# A nanobody against a bacterial plasmid stabilization protein

The surface this nanobody covers on its target, a bacterial plasmid stabilization protein, is rich in lysine, arginine and tyrosine. It spans parts of several strands, a loop, and a short helix leading into the C-terminal tail. All structures and outcomes described here are computed predictions, and none has been tested experimentally.

Target sequence: MLVEYERSFLRDIKAIKDRNIKKDLENLILHVKKADSLHEIGQLKKISGYKDYYRIRIRNYRIGIKLKGETLIFIRVLPRKDIYRYFP

Starting nanobody: QVQLQESGGGLEQPGGSLRLSCATSGVNIIIYIMGWYRQAPGKQRELVATFYLDDDTSYADFVEGRFTISRDNAKNTVYLQMNGLRPEDTAVYYCHALRHHPDGSPDEDYWGQGTQVTVSS

Predicted structure:
Amino acid sequence: MLVEYERSFLRDIKAIKDRNIKKDLENLILHVKKADSLHEIGQLKKISGYKDYYRIRIRNYRIGIKLKGETLIFIRVLPRKDIYRYFP
Amino acid sequence: QVQLQESGGGLEQPGGSLRLSCATSGVNIIIYIMGWYRQAPGKQRELVATFYLDDDTSYADFVEGRFTISRDNAKNTVYLQMNGLRPEDTAVYYCHALRHHPDGSPDEDYWGQGTQVTVSS
């Protein structure tokens, strides 16, 4: 699938101190790029009440994404306790 | 006008159970972070449980698995099932609805008036 990154997502990555989260995130992005559909992406869930918004879970972190056409836009990556203050 | 109305509080014995309800009107709770807080006399209000936008939940450490937050979207209502009640759970319990606006619009931050839970010693 085609992917795009918002500036906020790139900023969130820089704030992550846990190397294992960063490694899992890199592997996830590679998997998403190779996937042909959303169904191939593990730990994906639609956000209730919001059309075309999804989250992917990596341990206690959440990746906020939006589907625009055939492109997945990575918007945020934050701990579960924080992400829904800023996403969608 | 947004209203959050808590109910289901009361007097219980240690080890007993209560189910708190938070009936809401004026908003659709599925786009809000829903929460339960409590405040004992002379103490600061503290978070008890959270129901996130992705339907995941979290709990304060003192809950120790005794409480469960849930949401009924059709009834626009949030619940707190409280089991294994202890005297230290005695407090006023408040329902909370929160929605952030990343575009800089003011946050939506709504509180109920609270329901008293009293657990005898």

Residues are numbered sequentially along each chain, without an antibody numbering scheme. Of the nanobody's three binding loops, CDR1 starts out against the target's Gly49, Tyr50 and Tyr84, and CDR3 reaches Arg85. CDR2 meets the target's helix and pairs three aspartates with its Lys45, Arg55, Arg62 and Arg80. Each round makes one substitution in the best design so far and is judged against that design.

## Around the target's Tyr84

Round 1 tries L53R in CDR2, and predicted binding is much weaker. The binder's Leu53 rests against the target's Tyr84, whereas the arginine variant cannot be placed on the target with confidence. A positive charge probably suits neither this nonpolar contact nor its basic surroundings. Leucine stays.

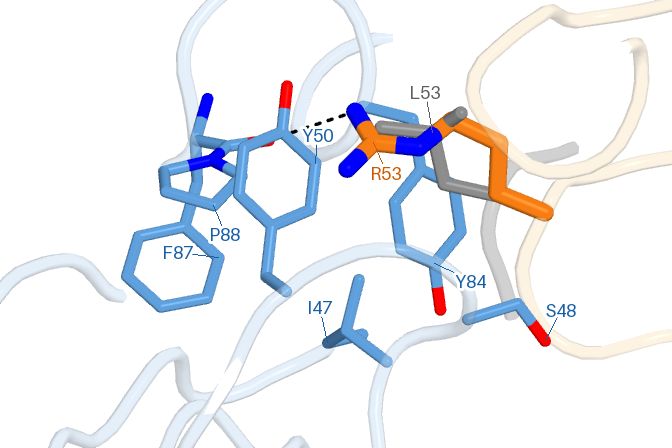
L53R near the target's Ile47, Tyr84 and Pro88, with the old side chain in gray, the new one in orange and target residues in blue. Dashes in these pictures mark polar contacts in a single prediction; a bond that most other predictions lack is treated as absent in the text.

Round 2 makes I33V in CDR1. Predicted binding is stronger, and the substitution is kept. Ile33 lies against the target's Tyr84, while valine, one carbon smaller, only grazes it. Elsewhere, the binder's Ile30 now meets the target's Ser48, and its Arg99 and His100 gain hydrogen bonds to the target's Tyr50 and the backbone of Tyr86, respectively. The smaller side chain may let the neighboring loops settle closer.

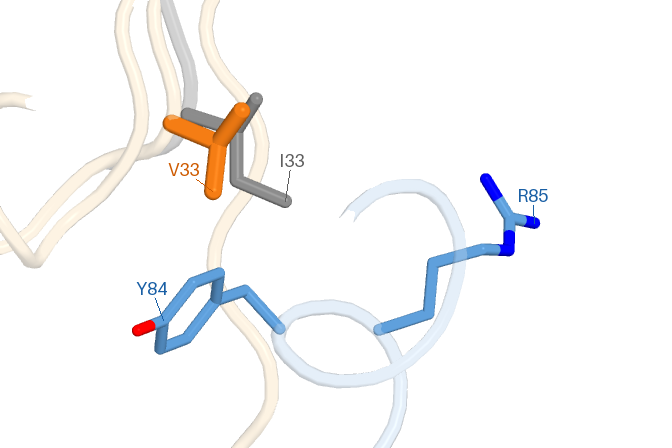
I33V beside the target's Tyr84 and Arg85.

With L53I in round 3, predicted binding is stronger, so isoleucine is carried forward alongside Val33. Both leucine and isoleucine contact the target's Ile47 and Tyr84 in this background, and the new contact appears in CDR3, where Pro102 meets the target's Tyr53. Isoleucine keeps the nonpolar bulk but branches nearer the backbone, which may adjust how the nanobody sits.

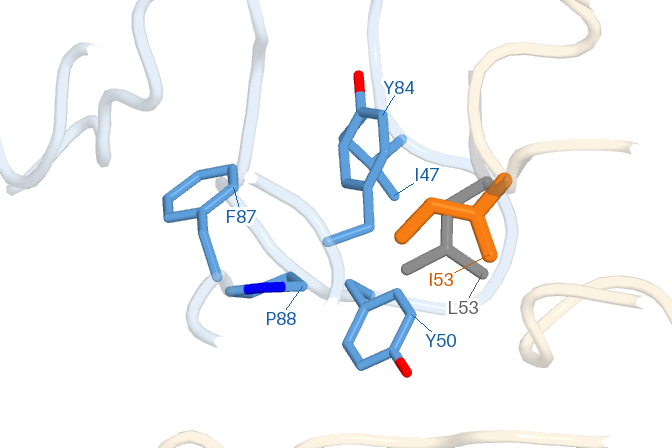
L53I among the target's Ile47, Tyr50, Tyr84, Phe87 and Pro88.

Round 4, I53T, gives much weaker predicted binding and is discarded. Where isoleucine nestles against the target's Ile47 and Tyr84, threonine yields no reliable binding arrangement. It branches like isoleucine but is smaller and polar, so branching alone seems insufficient. Together with L53R, this suggests a need for hydrocarbon bulk here.

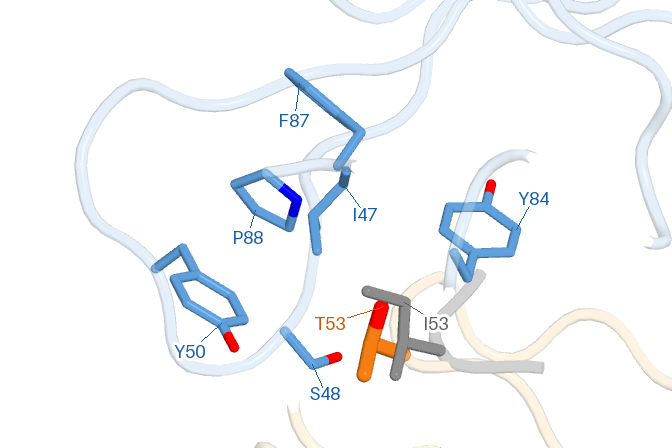
I53T with nearby target residues, including Ile47 and Tyr84.

## Along the target's helix and tail

In round 5 the substitution is Y52V in CDR2, and predicted binding is weaker. The binder's Tyr52 spans the target's Arg80, Lys81 and Tyr84, but valine reaches only Tyr84. The binder also loses hydrogen bonds from Ile31 to the target's Tyr50 and from Asp54 to its Tyr84. New contacts, including the binder's Thr50 and Leu98 against Tyr84, apparently fail to compensate, and tyrosine stays.

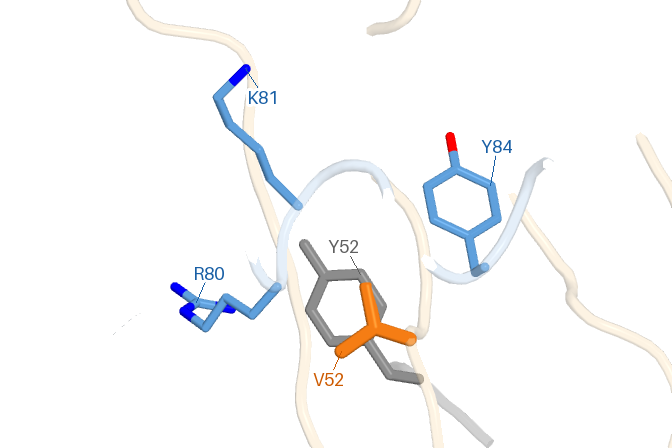
Y52V facing the target's Arg80, Lys81 and Tyr84.

Round 6 tests Y52L, which makes predicted binding much weaker and is also dropped. Leucine likewise keeps the target's Tyr84 while losing Arg80 and Lys81. The binder's Ile31 again loses its backbone hydrogen bond, and its Asp54 and Asp56 no longer press against the target's Arg55 and Arg80, respectively. A broad aromatic ring probably covers the long stems of arginine and lysine in a way these aliphatic side chains cannot.

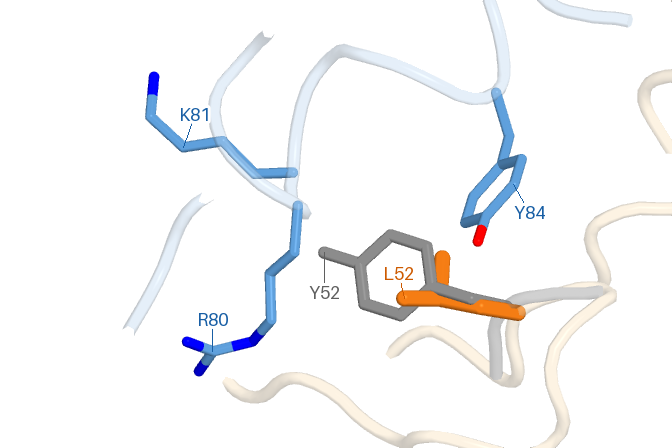
Y52L beside the target's Arg80, Lys81 and Tyr84.

Round 7 brings D56S in CDR2, and predicted binding is far weaker. The binder's Asp56 forms salt bridges with the target's Arg62 and Arg80, while serine hardly reaches either. Nearby, the binder's Asp54 loses its close fit against the target's Arg55. Removing a negative charge from between two arginines is the likely cost, and aspartate is retained.

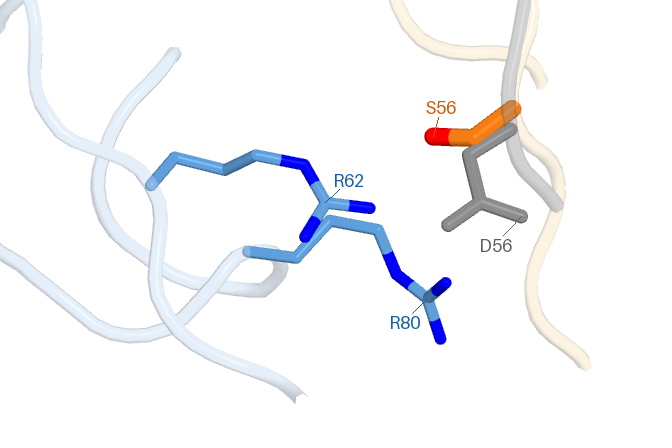
D56S with the target's Arg62 and Arg80.

H100T, in CDR3, is the substitution for round 8, and it leaves predicted binding much weaker. By now the binder's His100 lies along the target's Arg85, Tyr86 and Phe87 and hydrogen-bonds to the backbone of Arg85, Tyr86 and Pro88. With threonine, no trustworthy complex emerges. Histidine offers a flat ring with hydrogen-bonding nitrogens, a combination the shorter threonine probably cannot replace. His100 stays.

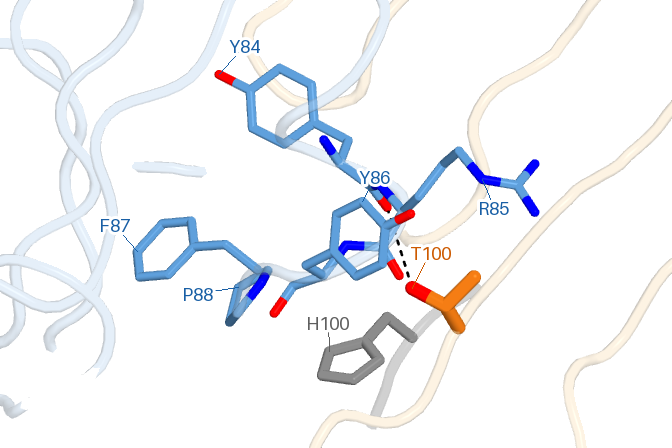
H100T alongside the target's stretch from Tyr84 to Pro88.

Round 9 introduces Y52R. Predicted binding is much weaker, and the variant is set aside. Tyrosine's contacts with the target's Arg80, Lys81 and Tyr84 give way to an uncertain placement of the whole nanobody. Arginine has length and a flat end, but the two basic target residues plausibly repel it.

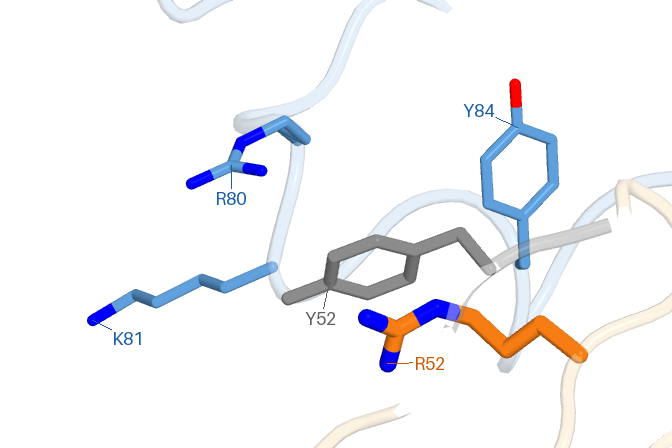
Y52R near the target's Arg80, Lys81 and Tyr84.

## Beside the target's Arg85 and Arg80

Round 10 makes D107L in CDR3, and predicted binding is much stronger. Leu107 joins Val33 and Ile53 in the best design so far. Both aspartate and leucine only brush the target's Arg85, so the contacts do not explain the gain. An effect on the shape of CDR3 is possible, but that is conjecture.

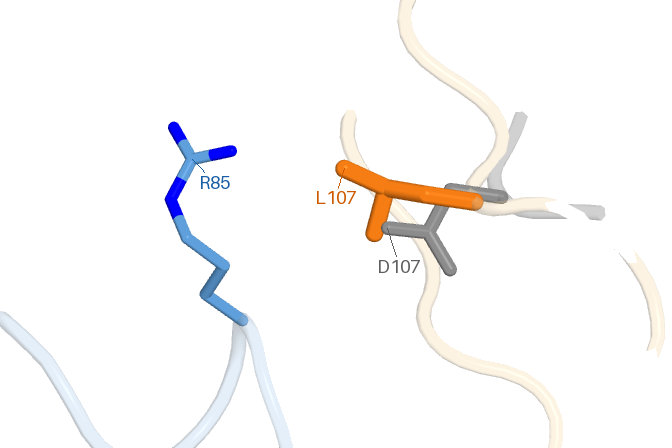
D107L next to the target's Arg85.

Round 11 repeats Y52L, now with Leu107 in place, and predicted binding is weaker. Leucine again holds the target's Tyr84 but gives up Arg80 and Lys81. Arg80 gains a backbone hydrogen bond with the binder's Thr57 while losing its packing against the binder's Asp56. Tyrosine is thus favored in both backgrounds and remains.

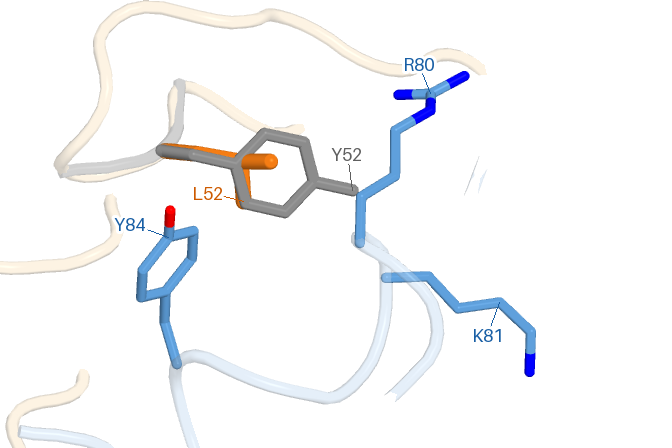
Y52L with the target's Arg80, Lys81 and Tyr84.

For T57W in round 12, predicted binding is about the same, and threonine is kept. Either side chain at this CDR2 position makes only glancing contact with the target's Arg80, so the large ring seems to find little to cover. The binder's Asp54 loses its backbone hydrogen bond to the target's Lys45, with no clear net cost.

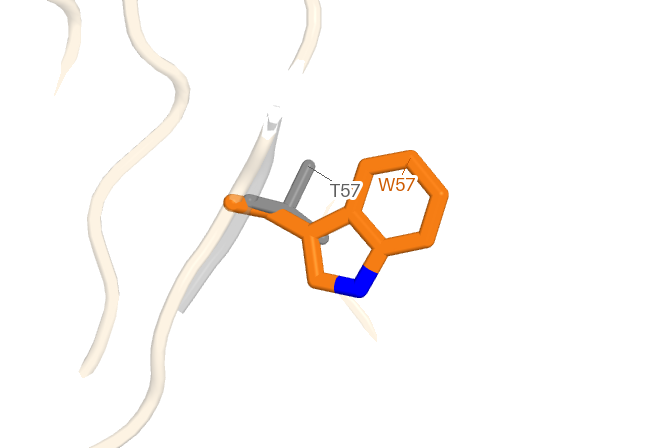
T57W, with no target residue close enough to be drawn.

Round 13 tries L107Y, and predicted binding comes out weaker. Tyrosine, like leucine, scarcely meets the target's Arg85, so the contacts again offer no explanation. Leucine, the most favorable of the three residues seen here, stays.

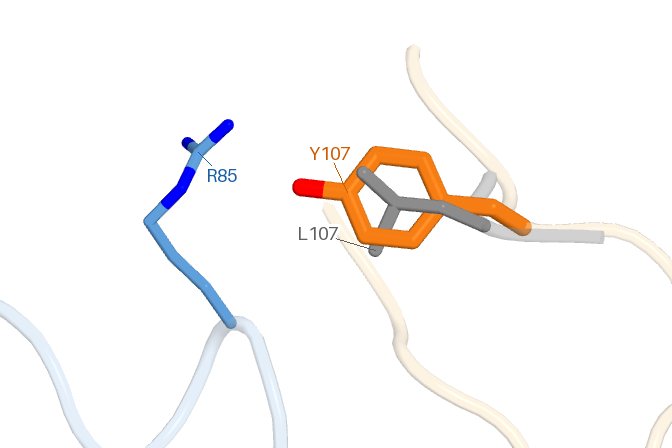
L107Y near the target's Arg85.

## The basic patch and the neighboring loop

In round 14, D54G in CDR2 makes predicted binding much weaker. The binder's Asp54 forms salt bridges with the target's Arg55 and Arg62, a hydrogen bond with Tyr84, and a backbone hydrogen bond with Lys45. The glycine variant has no dependable docked position and is dropped. Losing the carboxylate probably undoes this network, and glycine may also loosen the loop.

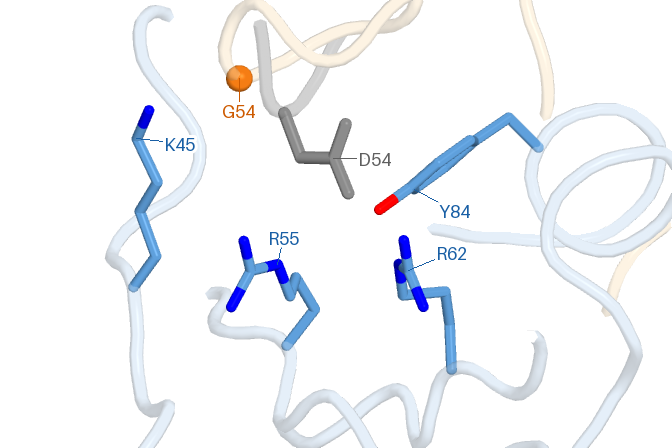
D54G, laid onto the earlier design's pose, with the target's Lys45, Arg55, Arg62 and Tyr84.

Round 15 places I31F in CDR1, with predicted binding essentially unchanged. Both side chains sit against the target's Gly49 and Tyr50, although the phenylalanine variant lacks the backbone hydrogen bond to Tyr50. This loop appears to accept either nonpolar shape. The design keeps isoleucine.

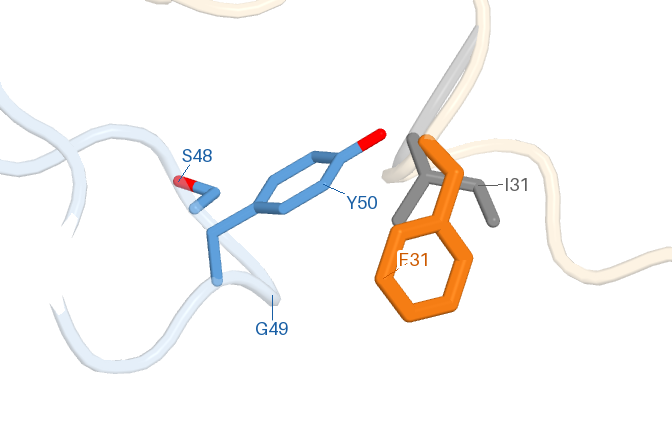
I31F beside the target's Ser48, Gly49 and Tyr50.

After S58T in CDR2, in round 16, predicted binding holds roughly steady. Serine only skims the target's Arg80, whereas threonine, with its extra methyl group, rests against it. The binder's Leu107 also settles onto the target's Arg85. Added contact evidently need not improve the prediction, and serine remains.

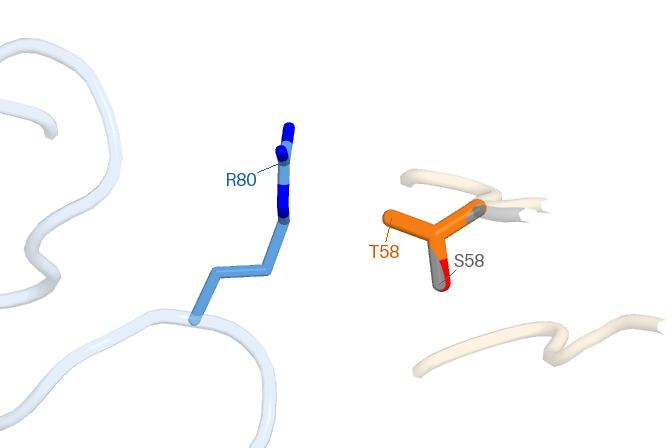
S58T next to the target's Arg80.

Round 17 tests D56V, and predicted binding is far weaker, so aspartate stays. Its salt bridges to the target's Arg62 and Arg80 disappear, leaving valine in faint contact with those residues and Arg55. The binder's Ile53 also loses contact with the target's Pro88. Since polar serine and nonpolar valine both fare badly here, the missing charge is the likeliest shared cause.

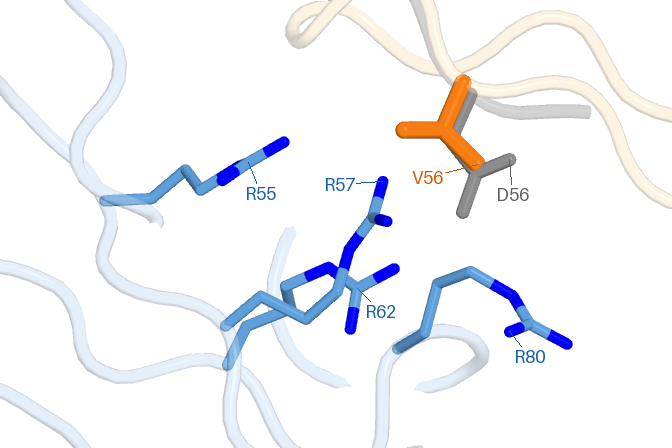
D56V among the target's Arg55, Arg57, Arg62 and Arg80.

## The whole interface

The best design overall comes from round 10 and carries I33V, L53I and D107L. Its predicted binding is much stronger than that of the starting nanobody, and its interface is modelled with confidence.

Final nanobody: QVQLQESGGGLEQPGGSLRLSCATSGVNIIIYVMGWYRQAPGKQRELVATFYIDDDTSYADFVEGRFTISRDNAKNTVYLQMNGLRPEDTAVYYCHALRHHPDGSPLEDYWGQGTQVTVSS

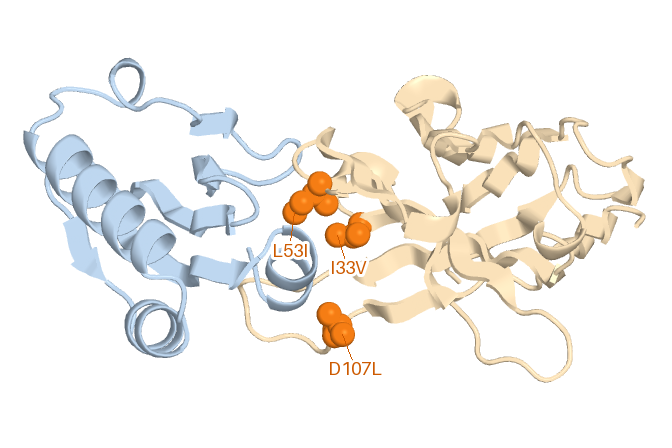
The final complex, with the target in pale blue, the binder in pale orange and the side chains changed by I33V, L53I and D107L as orange spheres.

Against this target, the predictions favor a binder that meets the basic patch with carboxylates and surrounds Tyr84 with well-fitted side chains. CDR2 carries much of the interface. Its Asp54 and Asp56 pair with the target's Arg55, Arg62 and Arg80, its Tyr52 lays a ring across the helix, and its Ile53 supplies nonpolar bulk against the target's Ile47, Tyr84 and Pro88. In CDR3, His100 adds packing and hydrogen bonding to the backbone of the target's tail.

Around that core, the predictions prefer valine to isoleucine at binder position 33 and, for reasons the contacts leave open, leucine at 107. The larger side chains tried at binder positions 31, 57 and 58 make little difference. The changes they argue against are arginine at 52 or 53, a smaller aliphatic residue at 52, threonine at 53 or 100, and loss of the negative charge at 54 or 56.